# Mutating a minibinder against a SWIM-type domain-containing protein

The starting design is a 69-residue minibinder that lays its second and third helices against its target, a SWIM-type domain-containing protein.

Target sequence: MASFLPAVAEQLLKDVQKTYSEKSQIPDDLLIALRFVFGSCTLQALDLVDQRSVTCVSSSSGRKVFQVLGGSGRLYTCYTSCHYCPCPAFSFSVLRRNESLVCKHILAAYLCQVMGLCQQEQVSDQHMTLILSGRAQPDP

Starting binder sequence: SGDDEDEAELERLIEEFERNGPSDEVMLKALKVWIKLLKKKPPKSLAKLRKKFKKVFKEYLAAARAAQQ

A model of the two together, with the target as the first chain:
Amino acid sequence: MASFLPAVAEQLLKDVQKTYSEKSQIPDDLLIALRFVFGSCTLQALDLVDQRSVTCVSSSSGRKVFQVLGGSGRLYTCYTSCHYCPCPAFSFSVLRRNESLVCKHILAAYLCQVMGLCQQEQVSDQHMTLILSGRAQPDP
Amino acid sequence: SGDDEDEAELERLIEEFERNGPSDEVMLKALKVWIKLLKKKPPKSLAKLRKKFKKVFKEYLAAARAAQQ
């Protein structure tokens, strides 16, 4: 129950999942609702999903992360499990300013997951550890 | 024809939120009504209601983030 997305945002993603599984489309009313809840990055996030820029990386231990290829060619490892993306927009708009729930990268990860459009990659637990350790390490 | 049952219901839910503070239940109901209105009416006809709903939605988000700290 310790979700980092508000219940309203989670319900909207469930609605997208249901509608997309039935129709392979997001109707305009849901698109408008997505923009209302998640903000202007919604269309950019859907573009990333459509461009196949989102990969779900999983390991045998059951850990998974989402690697999202940004427009600059930079790869961002997004964590839907703890609601984090290392990109500057997440740091500034989500963490510091508290003006947005998401950046386009982590929203693309959420959307890709509920739409079933992620590319899939399985890696070893050792490789997963290297991916996870590529984040800044906390100082003691 | 300015009185739509769904518009009145969303207004009531917004007022309930303003009186009683953040509630997942109230906001979930409000979102469902909002989506239902978007299916029935052009977005321009809902501009005033959208503004009111967005204000309380921002307050909801702030409360949800504070609870996660």

Every structure and binding outcome here is computed, and none comes from an experiment.

In the binder's second helix, Met27, Leu28 and Leu31 gather around target Val8, while Ile35 and Leu38 meet target Ala33 and Ile32. In the third helix, Arg50, Phe53, Lys54 and Phe57 surround target Phe36, and later residues reach the target's loops. Each variant is made from the parent sequence, meaning the best design so far.

## Isoleucine in place of Leu28

Against the target, this mutation makes for a better predicted binder. Isoleucine keeps leucine's contacts with target Val8 and Gln11 and adds Ala7. Farther along the helix, binder Leu31 gains target Leu12, and binder Ile35 gains target Leu30. Branching closer to the backbone may seat the helix more snugly. Ile28 is carried forward.

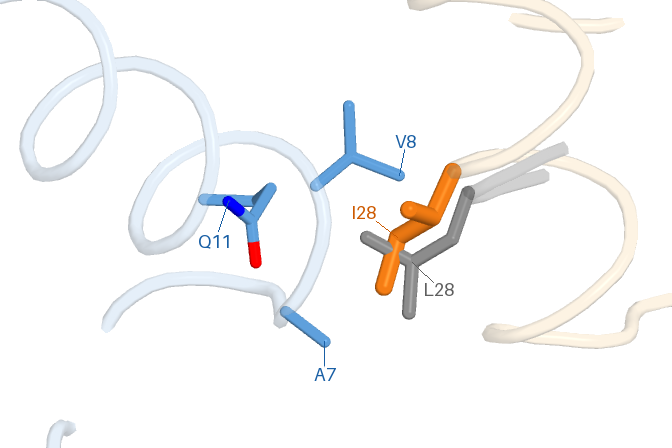
Isoleucine in place of Leu28 beside target Ala7, Val8 and Gln11, with the old side chain gray, the new one orange and target residues blue. The close-ups each come from a single predicted structure, whose polar contacts are dashed; the text counts only contacts that most of the models share.

## Leucine in place of both Phe53 and Arg65

The model suggests that these mutations leave affinity lower than before. Leu53 still touches target Phe36, though without an aromatic ring. Leu65 trades arginine's hydrogen bond to target Asn98 for contact with target Leu101, and binder Leu31 loses target Leu12. Either mutation could be responsible, and neither is kept.

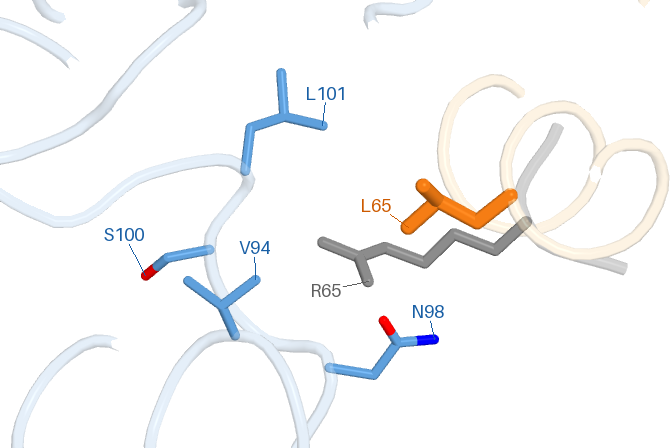
Leucine in place of Arg65, near target Val94, Asn98, Ser100 and Leu101.

## Phenylalanine in place of Lys54, isoleucine in place of Tyr60

Versus the parent sequence, this variant is predicted to bind far worse. In the parent, Lys54 hydrogen-bonds to the backbone of target Phe36, while Tyr60 covers target Pro6 and Val8 and bonds to the backbone of Ala7. Isoleucine lacks tyrosine's reach and hydroxyl, which may matter, but the variant cannot be placed reliably, so its contacts are unknown.

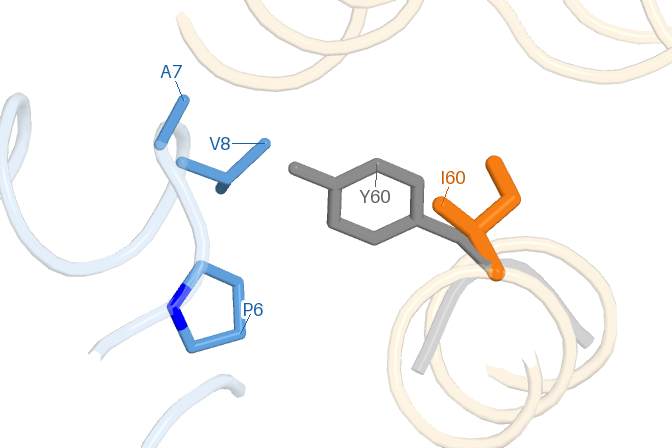
Isoleucine in place of Tyr60, overlaid on the parent's pose beside target Pro6, Ala7 and Val8.

## Phenylalanine in place of Leu31, glutamate in place of Phe57, serine in place of Gln68

Together these mutations seem to hurt predicted binding severely, and no dependable pose emerges. In the parent, Leu31 and Phe57 between them cover target Val8, Leu12, Phe36 and Val37, and Gln68 bonds to the backbone of target Phe4. Burying glutamate's charge in that hydrophobic patch is a plausible cost, though its share cannot be separated.

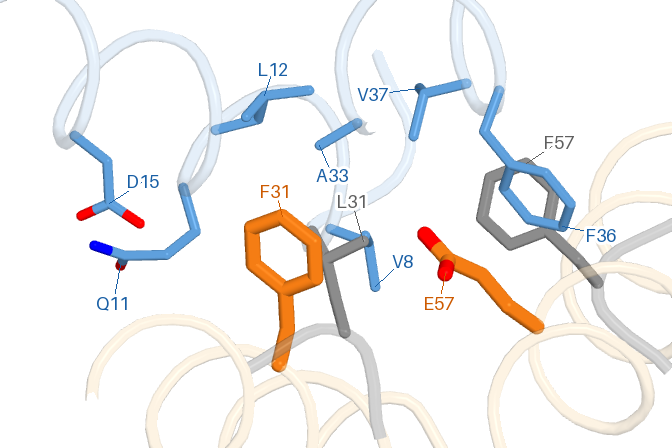
Phenylalanine in place of Leu31 and glutamate in place of Phe57, near target Val8, Leu12, Phe36 and Val37.

## Leucine in place of Phe53, valine in place of Lys54

The model says this pair greatly weakens the interface. Both new residues touch target Phe36, but lysine's hydrogen bond to its backbone disappears, as does its contact with binder Arg50. The shorter side chains may enclose the ring less fully, and valine is also a poor helix former.

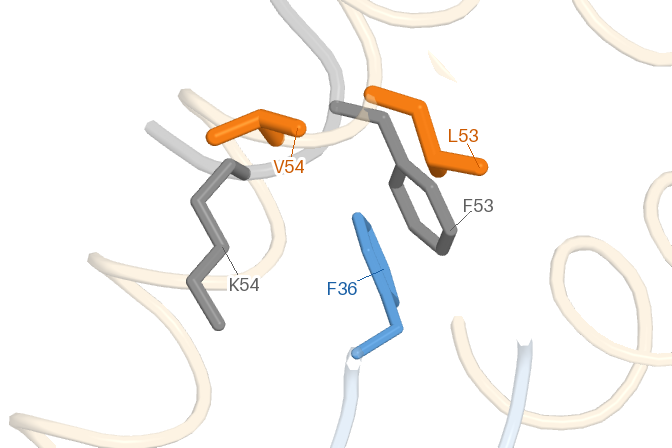
Valine in place of Lys54 and leucine in place of Phe53, beside target Phe36.

## Phenylalanine in place of Leu31, methionine in place of Phe57

This variant is expected to lose much of its affinity. Phe31 keeps leucine's partners and adds target Ala33, whereas Met57 loses target Val37. Binder Arg65 gains target Leu101, but Met27 and Ile28 both leave target Val8, and Ile28 also leaves target Gln11. The bulkier ring may gain its contact by displacing its neighbours.

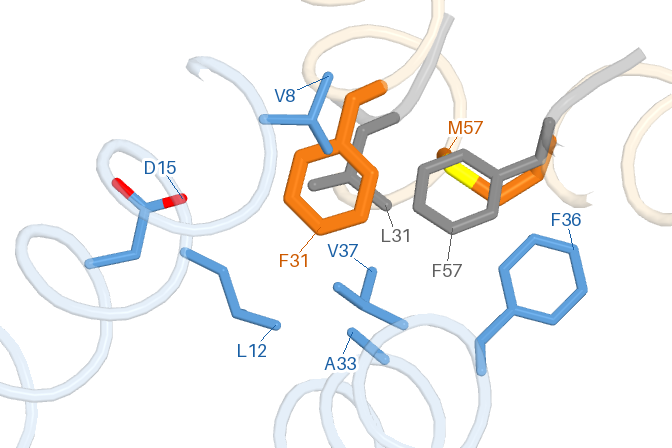
Phenylalanine in place of Leu31 and methionine in place of Phe57, near target Val8, Leu12, Ala33, Phe36 and Val37.

## Isoleucine in place of Trp34

This single mutation makes for a far worse binder in the prediction. Both side chains only graze target Phe36, so direct contact does not explain it. However, binder Leu38, Arg50 and Leu61 lose target Ile32, Phe36 and Leu101, respectively. The large tryptophan may brace the binder's helices, and it stays.

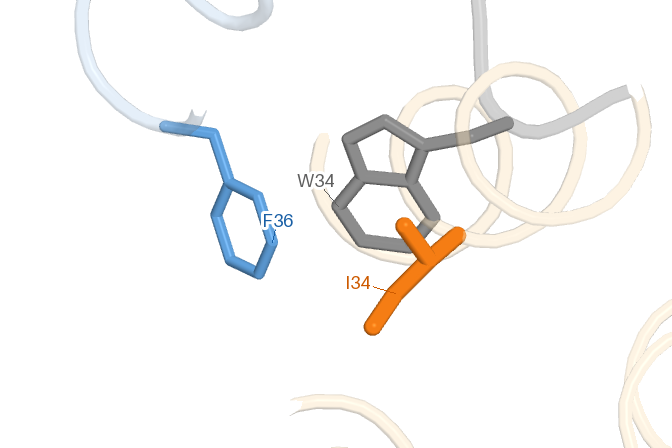
Isoleucine in place of Trp34, near target Phe36.

## Arginine in place of both Ile35 and Leu38, tyrosine in place of Ala64

Compared with the parent sequence, this variant is predicted to bind better. Arg35 preserves isoleucine's packing against target Asp29, Leu30 and Ala33 and adds salt bridges to target Asp15 and Asp29. Its long stem and positive tip appear to suit a nonpolar patch bordered by acids. Arg38 keeps target Ile32 but loses Asp29.

Where alanine hardly reaches target Pro6, Tyr64 lies against Leu5 and Pro6 and hydrogen-bonds to the target backbone from Ser3 to Leu5. Binder Leu31 gains target Ala33, while Arg50 loses target Phe36 and Gln68 loses its bond to target Phe4. No single mutation can be credited, and all three are carried forward.

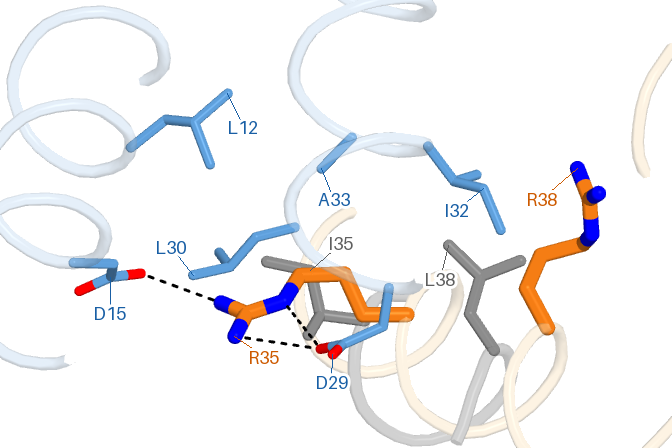
Arginine in place of Ile35 and Leu38, near target Asp15, Asp29, Leu30, Ile32 and Ala33.

## Valine in place of Leu31, alanine in place of Arg35, lysine in place of Phe53

This combination seems very damaging to modelled binding and leaves the binder's placement uncertain. Valine has less reach toward target Val8, Ala33 and Val37, alanine cannot form arginine's salt bridges, and lysine puts a charge where a ring meets target Phe36 in the parent. Any of these could contribute.

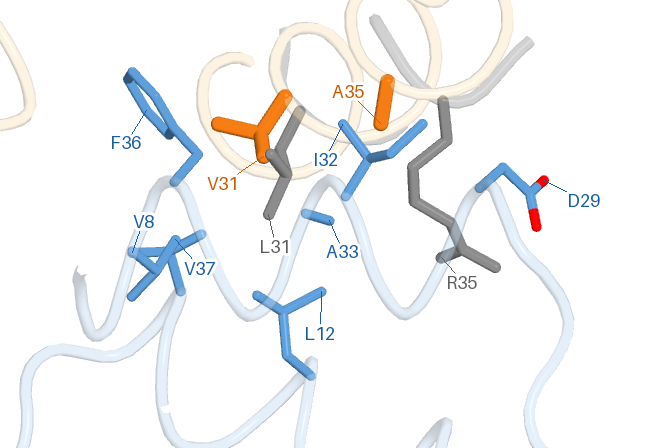
Valine in place of Leu31 and alanine in place of Arg35, near target Val8, Asp29, Ala33 and Val37.

## Tyrosine in place of Arg35, glutamine in place of Lys54, isoleucine in place of Leu61

According to the model, these mutations weaken the interface sharply. Tyr35 retains the packing but replaces the salt bridges with a hydrogen bond to target Asp15. Gln54 touches target Phe36 without bonding to its backbone, and Ile61 adds target Pro6 to Leu101. The binder shifts, and its Tyr60 and Arg65 lose backbone bonds to target Val8 and Asn98. Lost polar contacts may outweigh the added packing.

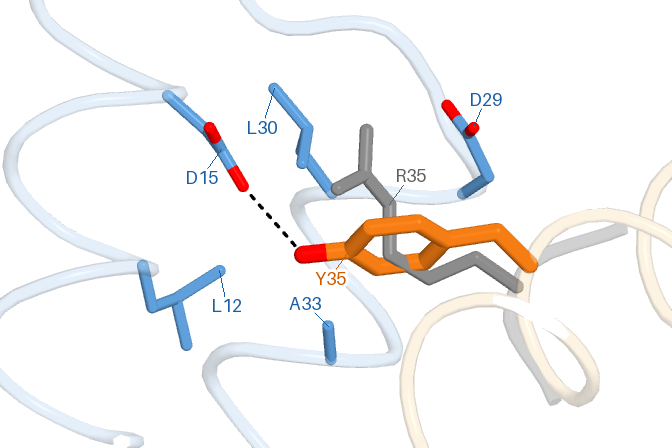
Tyrosine in place of Arg35, near target Asp15, Asp29, Leu30 and Ala33.

## Leucine in place of Arg38, tyrosine in place of Lys54

This variant is expected to gain affinity. The restored Leu38 touches target Asp29 as well as Ile32. Tyr54 rests against target Phe36 without lysine's backbone hydrogen bond, so that bond appears dispensable. Binder Arg50 regains target Phe36, although Leu31 loses target Ala33 and Arg35 loses its packing against target Asp29. Aromatic contact and less crowding of positive charge may both help. Both mutations enter the parent sequence.

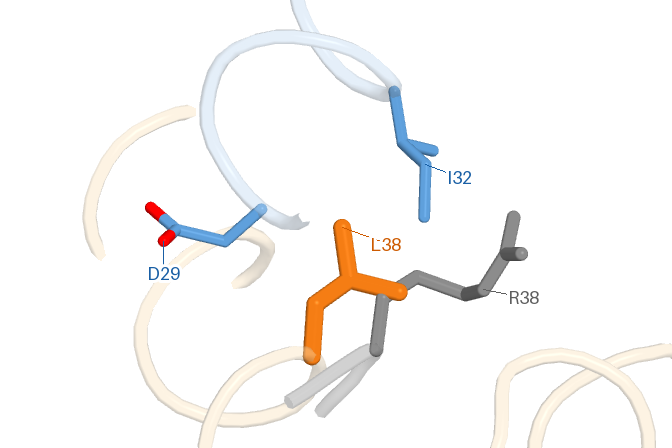
Leucine in place of Arg38, beside target Asp29 and Ile32.

## Histidine in place of Arg50, tyrosine in place of Phe57, aspartate in place of Tyr64

Against the target, these mutations leave predicted binding about unchanged. His50 still meets target Phe36. Tyr57 keeps target Phe36 and Val37 and adds a hydrogen bond to the latter's backbone. Asp64 touches target Pro6 but gives up the backbone bonds and packing on Leu5. Gains and losses may cancel, and the parent is retained.

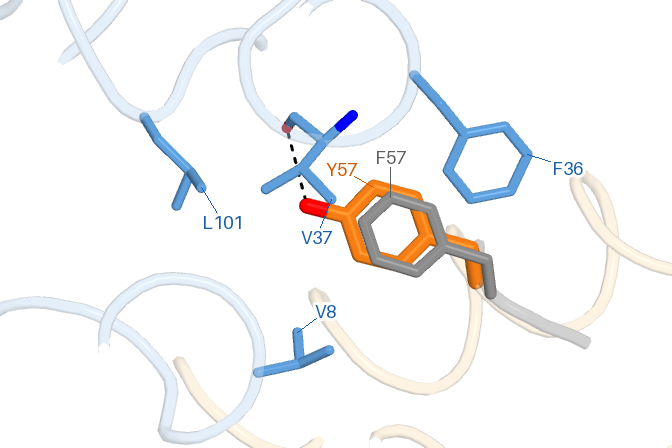
Tyrosine in place of Phe57, near target Val8, Phe36, Val37 and Leu101.

## Methionine in place of Gln68

The model suggests that methionine leaves affinity about where it was. Glutamine only brushes target Ser3, and methionine only brushes target Phe4, so this position near the helix end probably contributes little. Gln68 stays.

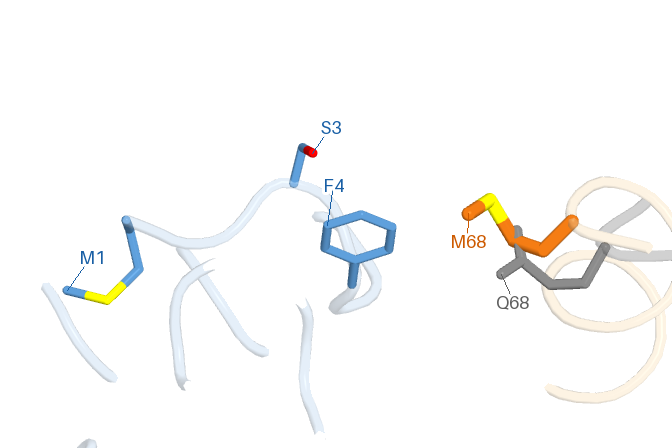
Methionine in place of Gln68, near target Met1, Ser3 and Phe4.

## Glutamate in place of Asp24, leucine in place of Arg35, serine in place of Ala67

Versus the parent sequence, this variant is computed to bind far worse, with no trustworthy pose. In the parent, Asp24 touches target Ala7 and Ala67 has no lasting contact. Leucine cannot pair with target Asp15 and Asp29 as arginine does. That may contribute, but earlier parents dock with isoleucine here, so it is an incomplete explanation.

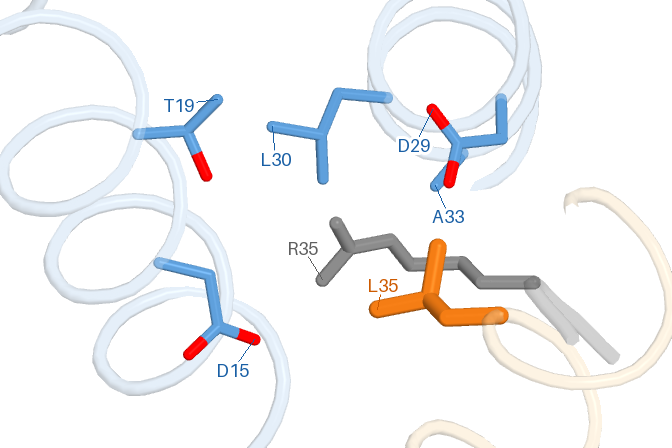
Leucine in place of Arg35, near target Asp15, Asp29, Leu30 and Ala33.

## Tyrosine in place of Asp24, histidine in place of Arg35, tryptophan in place of Gln68

These mutations seem to hurt predicted binding greatly, and the complex is too uncertain to assign contacts. Histidine, shorter than arginine and mostly neutral, probably cannot bridge target Asp15 and Asp29. The large rings introduced near target Ala7 and Ser3 may also interfere.

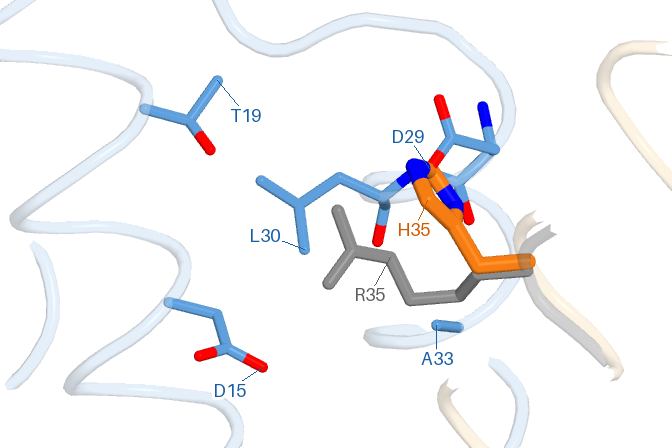
Histidine in place of Arg35, overlaid on the parent's pose near target Asp15, Thr19 and Asp29.

## Alanine in place of Arg35, threonine in place of Arg65

The model says this pair weakens the interface. Ala35 touches target Asp29 and Ile32 but forms no salt bridges. Thr65 hydrogen-bonds to target Asn98, giving up arginine's packing and backbone bonds at Asn98 and Glu99. Binder Ile28 loses target Ala7, and Leu38 and Lys39 lose target Asp29. Binder Lys32 now pairs with target Asp15, and Leu31 gains target Ala33 and Phe36, perhaps compensating in part. Neither mutation is kept.

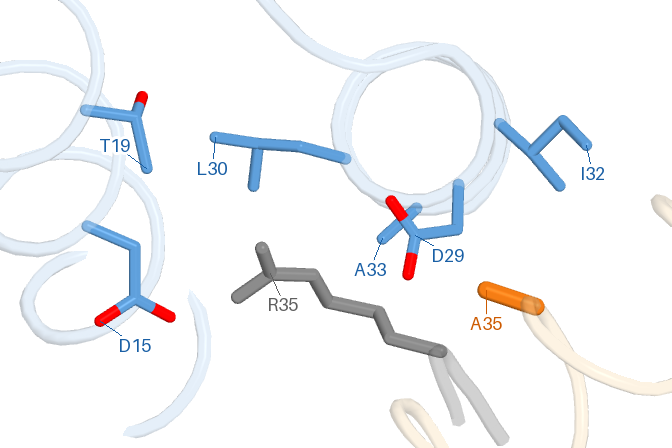
Alanine in place of Arg35, near target Asp15, Asp29, Ile32 and Ala33.

## The design with Ile28, Arg35, Tyr54 and Tyr64

The best design overall carries these four mutations. It is predicted to bind far better than the start, with a confidently modelled interface.

Final binder sequence: SGDDEDEAELERLIEEFERNGPSDEVMIKALKVWRKLLKKKPPKSLAKLRKKFYKVFKEYLAAYRAAQQ

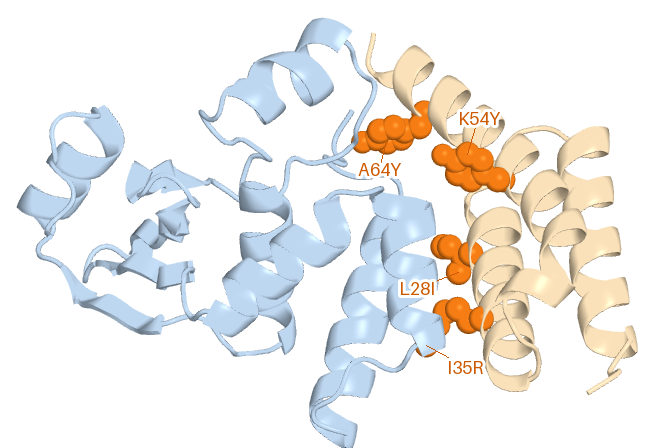
The final complex, with the target pale blue, the binder pale orange and side chains that differ from the start as orange spheres.

The predictions favor a hydrophobic centre: aliphatic Met27, Ile28 and Leu31 around target Val8, and aromatic rings at binder positions 53, 54 and 57 around target Phe36, with Trp34 as a likely support. At the rim they favor long side chains that both pack and make polar contacts: Arg35 between target Asp15 and Asp29, Tyr60 and Tyr64 along the target's N-terminal backbone, and Arg65 against target Asn98 and Glu99.

They disfavor exchanging Trp34 for the smaller isoleucine. On the less direct evidence of combined mutations, they also disfavor resizing Leu31, putting charge at binder positions 53 or 57, and giving up Arg35, Tyr60 or Arg65.